The starting design was a 115-residue nanobody modelled against Transportin-1, a nuclear import receptor.

Target sequence: MASNAIISSWLIVVFSSVPVGADMQPYVGLVLNNLVEIINRPNTPKTLLENTAITIGRLGYVCPQEVSPMLQQFIRPWCTSLRNIRDNEEKDSAFRGICMMIGVNPAGVVQDFIFFCDAVASWVSPKDDLRDMFYKILHGFKDQVGEENWQQFSEQFPPLLKERLSACYGV

Starting nanobody: QVQLQESGGGLVQAGGSLRLSCAASGSILGRSSSTWYRQAPGKQREWVATMLFFGYIIYASSVEGRFTLSRDNAKNTVYLQMNSLKPEDTAVYYCNLLYRFTDYWGQGTQVTVSS

Residues are numbered sequentially along each chain, without an antibody numbering scheme. All structures and outcomes here reflect how a prediction model saw the interface, and none was measured in a laboratory.

The nanobody sat on a largely helical surface. From CDR3, Leu98 and Phe101 flanked target Phe115, Arg100 reached target Glu155 and Gln156, and Asp103 formed a salt bridge with target Arg76. CDR2 stretched from target Val110 and Gln111 to Val145, Asn149 and Phe153. Arg31 of CDR1 met target Gln156, and framework Trp47 rested against target Gln72.

Each variant carried one swap in the template, the best design up to that point, which was initially the starting design.

## Variant 1: position 58

The swap was isoleucine 58 to valine in CDR2, where the isoleucine grazed target Ala107 and Val110. Predicted affinity was essentially unchanged, and the template was kept. Valine settled against both residues and binder Leu52 reached target Phe141, but binder Arg31 and Arg100 lost hydrogen bonds to target Gln156 and Glu155, respectively. Gains and losses may have cancelled.

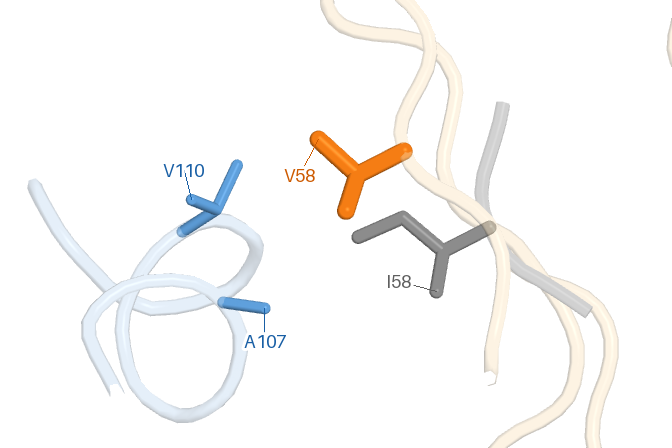
Isoleucine 58 to valine near target Ala107 and Val110, with the old side chain gray, the new one orange and target residues blue. Only one of the repeated predictions is pictured each time, with dashes for its possible hydrogen bonds; a bond that most other predictions lack is treated as absent in the text.

## Variant 2: position 98

In CDR3, leucine 98 to serine replaced a side chain lying against target Arg76 and Phe115. Predicted affinity fell sharply, and no reliable binding mode emerged. Serine was probably too small and polar to cover the phenylalanine ring.

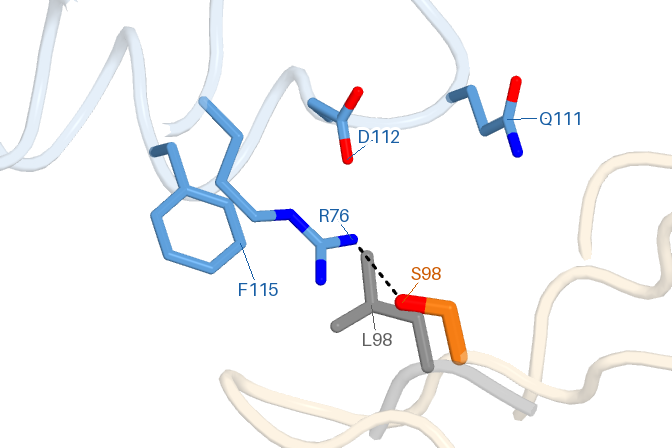
Leucine 98 to serine, with target Arg76, Gln111, Asp112 and Phe115.

## Variant 3: position 54

Phenylalanine 54 to tyrosine added a hydroxyl to a CDR2 ring touching target Val145 and Asn149. The calculation disfavored this variant and left its placement uncertain. The site may have lacked room for a longer side chain.

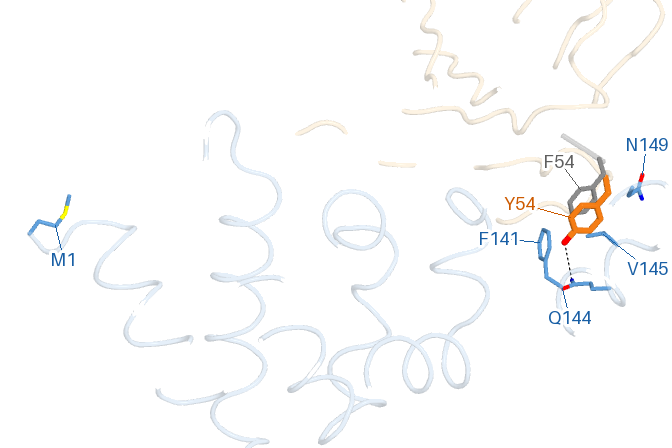
Phenylalanine 54 to tyrosine near target Phe141, Gln144, Val145 and Asn149.

## Variant 4: position 31

Arginine 31 to tyrosine altered a CDR1 residue whose backbone hydrogen-bonded to target Gln156. Predicted affinity fell, and the complex could not be modelled with confidence. Tyrosine could in principle make the same backbone bond, so the contacts did not explain the loss.

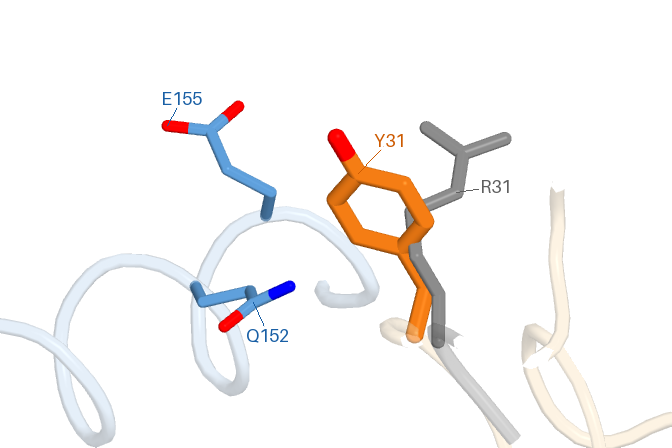
Arginine 31 to tyrosine beside target Gln152 and Glu155.

## Variant 5: position 50

The swap threonine 50 to leucine involved a CDR2 residue that leaned on target Gln111 and hydrogen-bonded to it. It was disfavored by the calculation, which gave no dependable pose. Leucine offers a glutamine no polar partner, and its bulk may also have crowded the site.

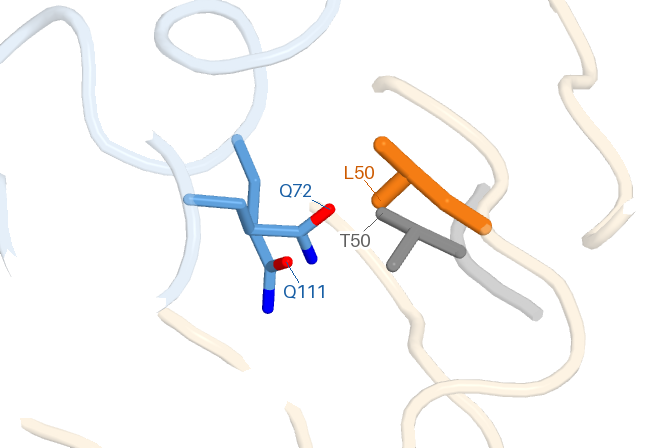
Threonine 50 to leucine, with target Gln72 and Gln111.

## Variant 6: position 98

Leucine 98 to phenylalanine put a ring where leucine met target Arg76 and Phe115. Predicted affinity fell steeply, leaving the pose unresolved. Together with the serine result, this suggested a space suited to a medium-sized hydrophobic side chain.

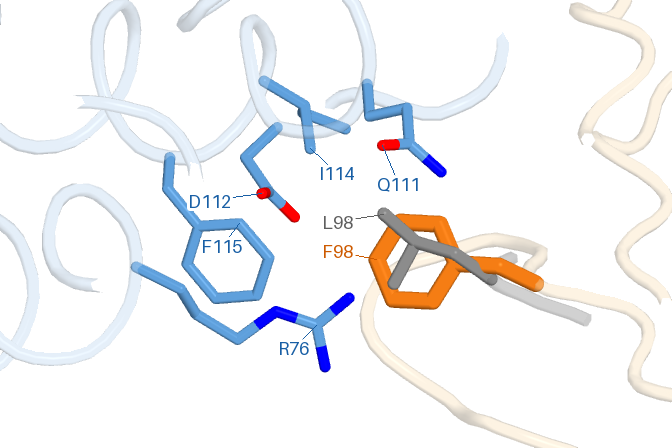
Leucine 98 to phenylalanine among target Arg76, Gln111, Asp112, Ile114 and Phe115.

## Variant 7: position 101

Phenylalanine 101 to isoleucine replaced the CDR3 ring nestled among target Ile114, Phe115, Asp118, Pro158 and Leu161. The calculation strongly disfavored it and found no convincing placement. A shorter, branched side chain probably could not fill this mostly hydrophobic pocket.

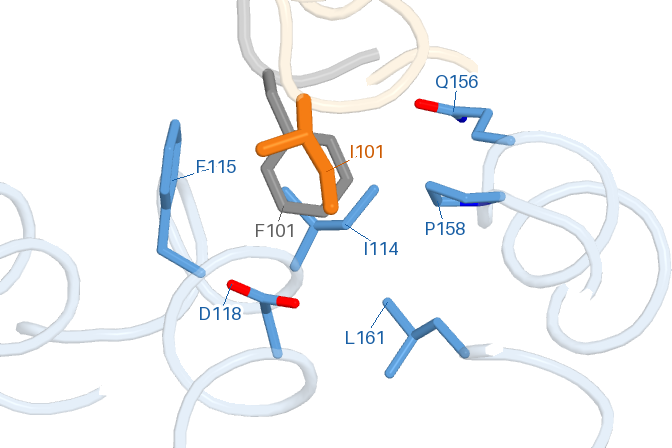
Phenylalanine 101 to isoleucine, with target Ile114, Phe115, Asp118, Pro158 and Leu161.

## Variant 8: position 33

In CDR1, serine 33 to asparagine lengthened a residue that only brushed target Gln111. Predicted affinity rose substantially, and this variant became the template. Asn33 hydrogen-bonded to the Gln111 backbone, and binder Leu52 also came against Gln111, although binder Arg100 lost its bond to the target Glu155 backbone. The amide likely spanned a gap too wide for serine's hydroxyl.

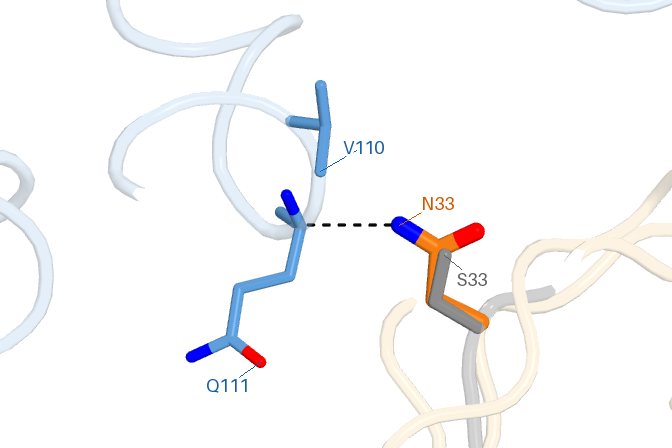
Serine 33 to asparagine beside target Val110 and Gln111.

## Variant 9: position 100

Arginine 100 to tyrosine changed a CDR3 residue that lay along target Gln156 and hydrogen-bonded to it through its own backbone. The calculation favored the swap, which joined Asn33 in the template. Tyr100 contacted target Ile114, Phe153, Gln156 and Phe157 and hydrogen-bonded to the Phe153 backbone. Elsewhere in the binder, Arg31 traded its bond to Gln156 for simple contact, Tyr99 left Gln156, and Phe53 left target Asn149. Burying the ring while satisfying its hydroxyl probably outweighed those losses.

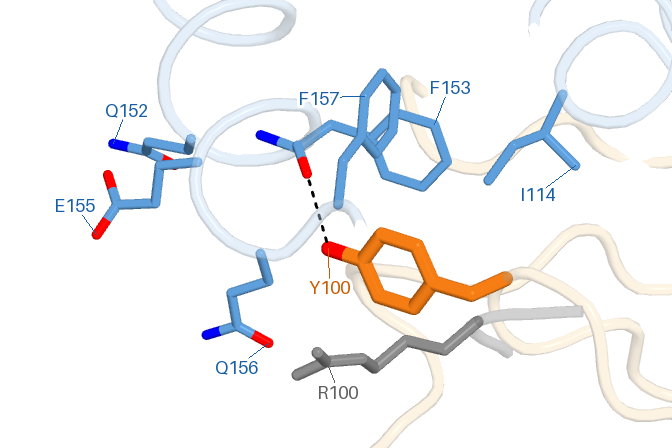
Arginine 100 to tyrosine among target Ile114, Phe153, Glu155, Gln156 and Phe157.

## Variant 10: position 54

The swap phenylalanine 54 to asparagine removed a ring that now touched target Gln144, Val145 and Asn149. Predicted affinity rose, and Asn54 was carried forward with Asn33 and Tyr100. It stayed against Val145 and Asn149 and hydrogen-bonded to the Val145 backbone. Binder Tyr56 gained a bond to the Gln144 backbone and binder Phe53 reached target Phe141 and Asn149, while binder Leu52 left target Gln111. Unlike tyrosine, the compact amide may have let CDR2 settle against available backbone groups.

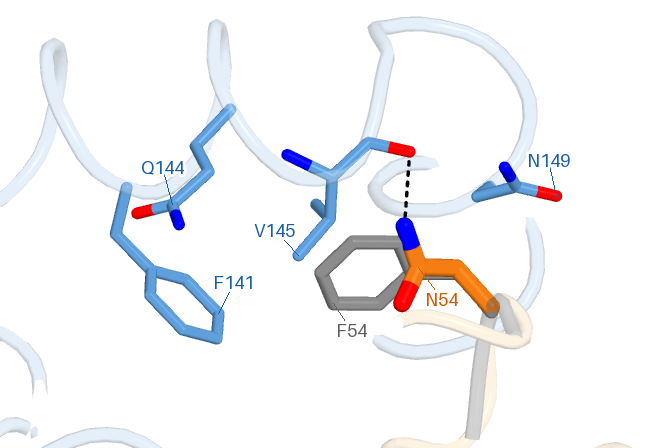
Phenylalanine 54 to asparagine, with target Phe141, Gln144, Val145 and Asn149.

## Variant 11: position 53

Phenylalanine 53 to leucine altered the CDR2 residue seated against target Phe141, Val145, Asn149 and Phe153. The variant was heavily disfavored by the calculation, with no trustworthy pose. Leucine kept the hydrophobic character but presumably lacked the broad face needed to engage both target rings.

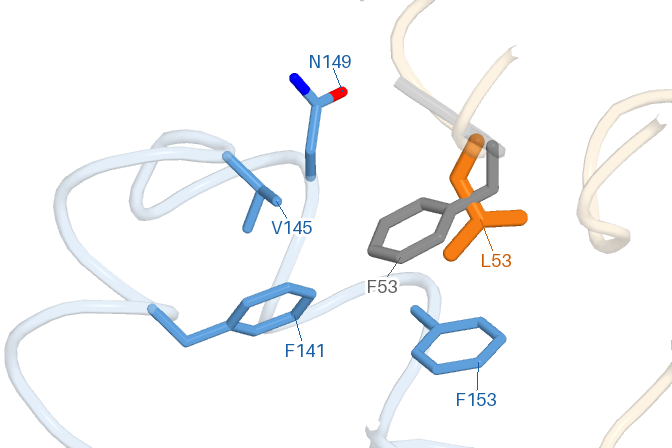
Phenylalanine 53 to leucine, laid onto the template's pose, with target Phe141, Val145, Asn149 and Phe153.

## Variant 12: position 52

Leucine 52 to tyrosine enlarged a CDR2 side chain resting on target Val110. A large fall in predicted affinity followed, and the nanobody's position became uncertain. The rigid ring may have been too bulky for this small nonpolar patch.

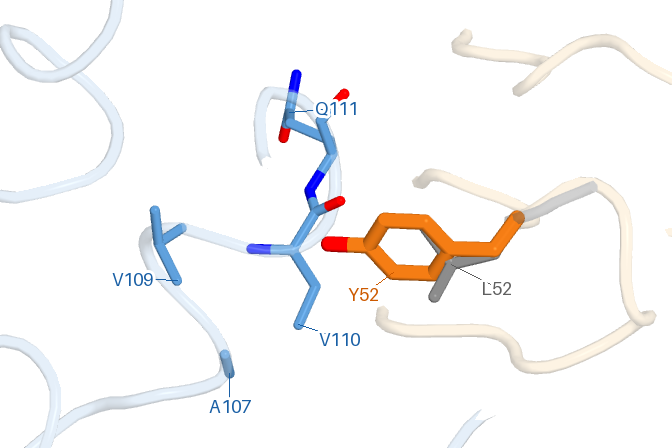
Leucine 52 to tyrosine, laid onto the template's pose, near target Ala107, Val109, Val110 and Gln111.

## Variant 13: position 101

Phenylalanine 101 to leucine revisited the ring held by target Ile114, Phe115, Asp118, Pro158 and Leu161. Predicted affinity fell markedly. Leucine no longer reached Pro158 or Leu161. Binder Arg31, Leu52 and Tyr99 picked up contacts, but binder Trp47 left target Gln72, and binder Asn54 and Tyr56 lost their bonds to the target backbone. An underfilled pocket may have shifted the whole interface, consistent with the isoleucine result.

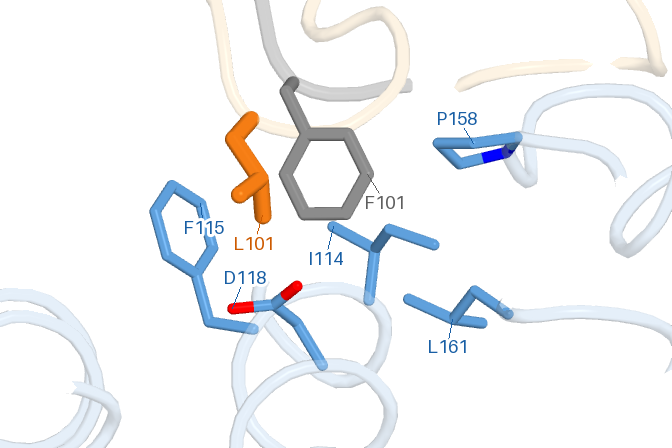
Phenylalanine 101 to leucine among target Ile114, Phe115, Asp118, Pro158 and Leu161.

## Variant 14: position 33

Asparagine 33 to threonine replaced the amide bonded to the target Gln111 backbone. The calculation disfavored the swap. Threonine made only glancing contact with Gln111, and binder Tyr56 lost its bond to target Gln144. Polarity alone seemed insufficient without asparagine's reach.

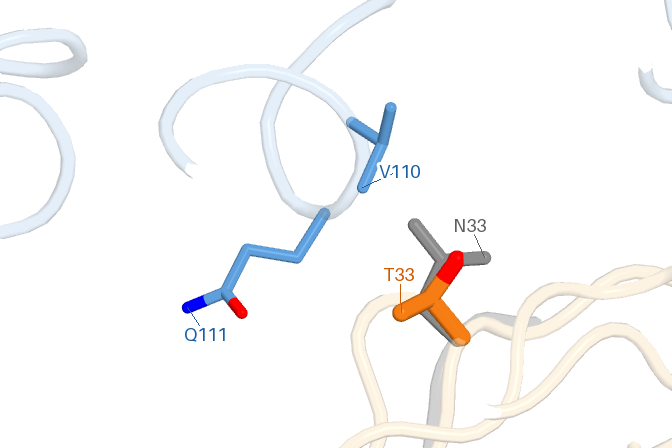
Asparagine 33 to threonine beside target Val110 and Gln111.

## Variant 15: position 33

Asparagine 33 to serine restored the starting residue at the contact with the target Gln111 backbone. Predicted affinity fell a long way, and no pose was well supported. The gains at positions 54 and 100 apparently could not make up for the missing amide.

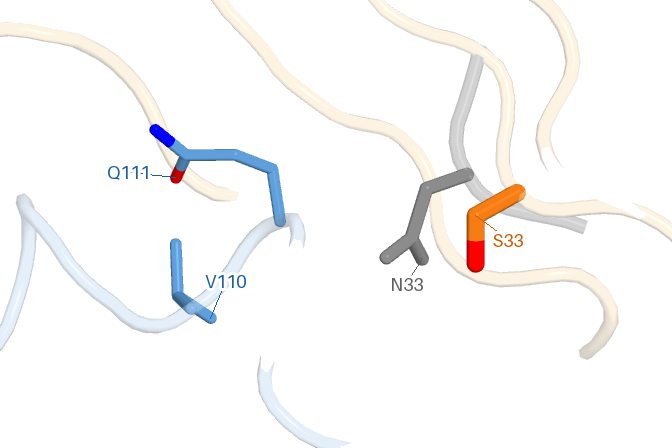
Asparagine 33 to serine, with target Val110 and Gln111.

## Variant 16: position 53

Phenylalanine 53 to isoleucine placed a beta-branched side chain where the ring met target Phe141, Val145, Asn149 and Phe153. It was strongly disfavored by the calculation and could not be placed reliably. As with leucine, the likely shortfall was aromatic shape and size.

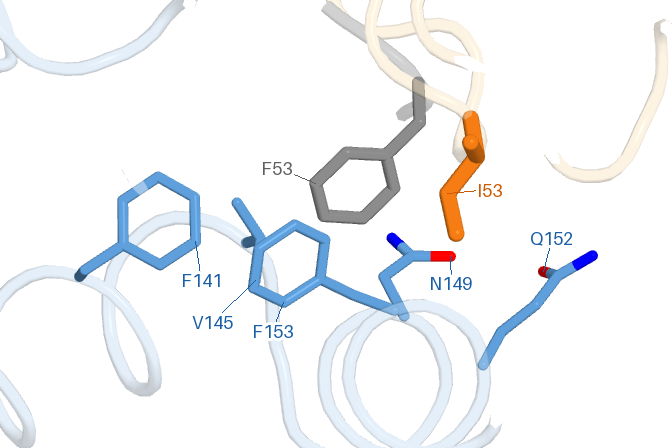
Phenylalanine 53 to isoleucine near target Phe141, Val145, Asn149 and Phe153.

## Variant 17: position 100

Tyrosine 100 to arginine restored the starting residue in place of a side chain touching target Ile114, Phe153, Gln156 and Phe157. Predicted affinity fell sharply. Arginine hydrogen-bonded to target Glu155 and Gln156 but left the hydrophobic residues, and binder Asn54 lost its hold on target Val145. Those polar bonds were probably a poor substitute for a buried ring.

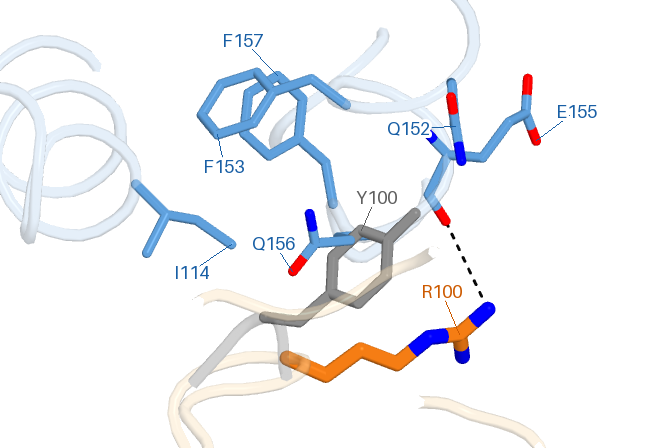
Tyrosine 100 to arginine among target Ile114, Phe153, Glu155, Gln156 and Phe157.

## The resulting design

Variant 10, carrying Asn33, Asn54 and Tyr100, was the best overall, with a confidently modelled interface and much higher predicted affinity than the start.

Final nanobody: QVQLQESGGGLVQAGGSLRLSCAASGSILGRSNSTWYRQAPGKQREWVATMLFNGYIIYASSVEGRFTLSRDNAKNTVYLQMNSLKPEDTAVYYCNLLYYFTDYWGQGTQVTVSS

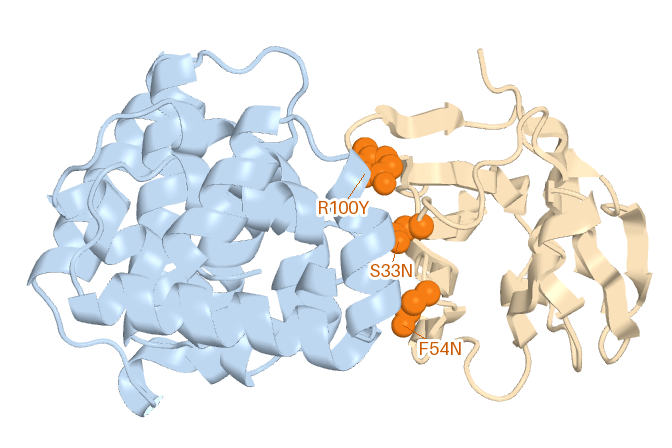
The final complex, with the target pale blue, the binder pale orange and the side chains that differ from the start as orange spheres.

The predictions favored aromatic side chains at the core of the interface: binder Phe101 in the pocket running from target Ile114 and Phe115 to Pro158 and Leu161, Phe53 against target Phe141 and Phe153, and Tyr100 beside target Phe153 and Phe157. Around these, they favored asparagines at binder positions 33 and 54, bonded to the backbone of target Gln111 and Val145. Leucine was preferred at 52 and 98, against target Val110 and Phe115, respectively.

Binder Arg31 and Thr50 each fared better than the one alternative tried, although in the final model Thr50 only touched target Gln111 and framework Tyr37 hydrogen-bonded to it. Position 58 accepted isoleucine or valine. The salt bridge from binder Asp103 to target Arg76 persisted but was never tested.

The calculation argued against aliphatic replacements at 53 and 101, arginine at 100, short hydroxyl side chains at 33 and 98, and rings at 52, 54 and 98. It favored filling this target's hydrophobic pockets with rings and meeting the nearby backbone with compact amides.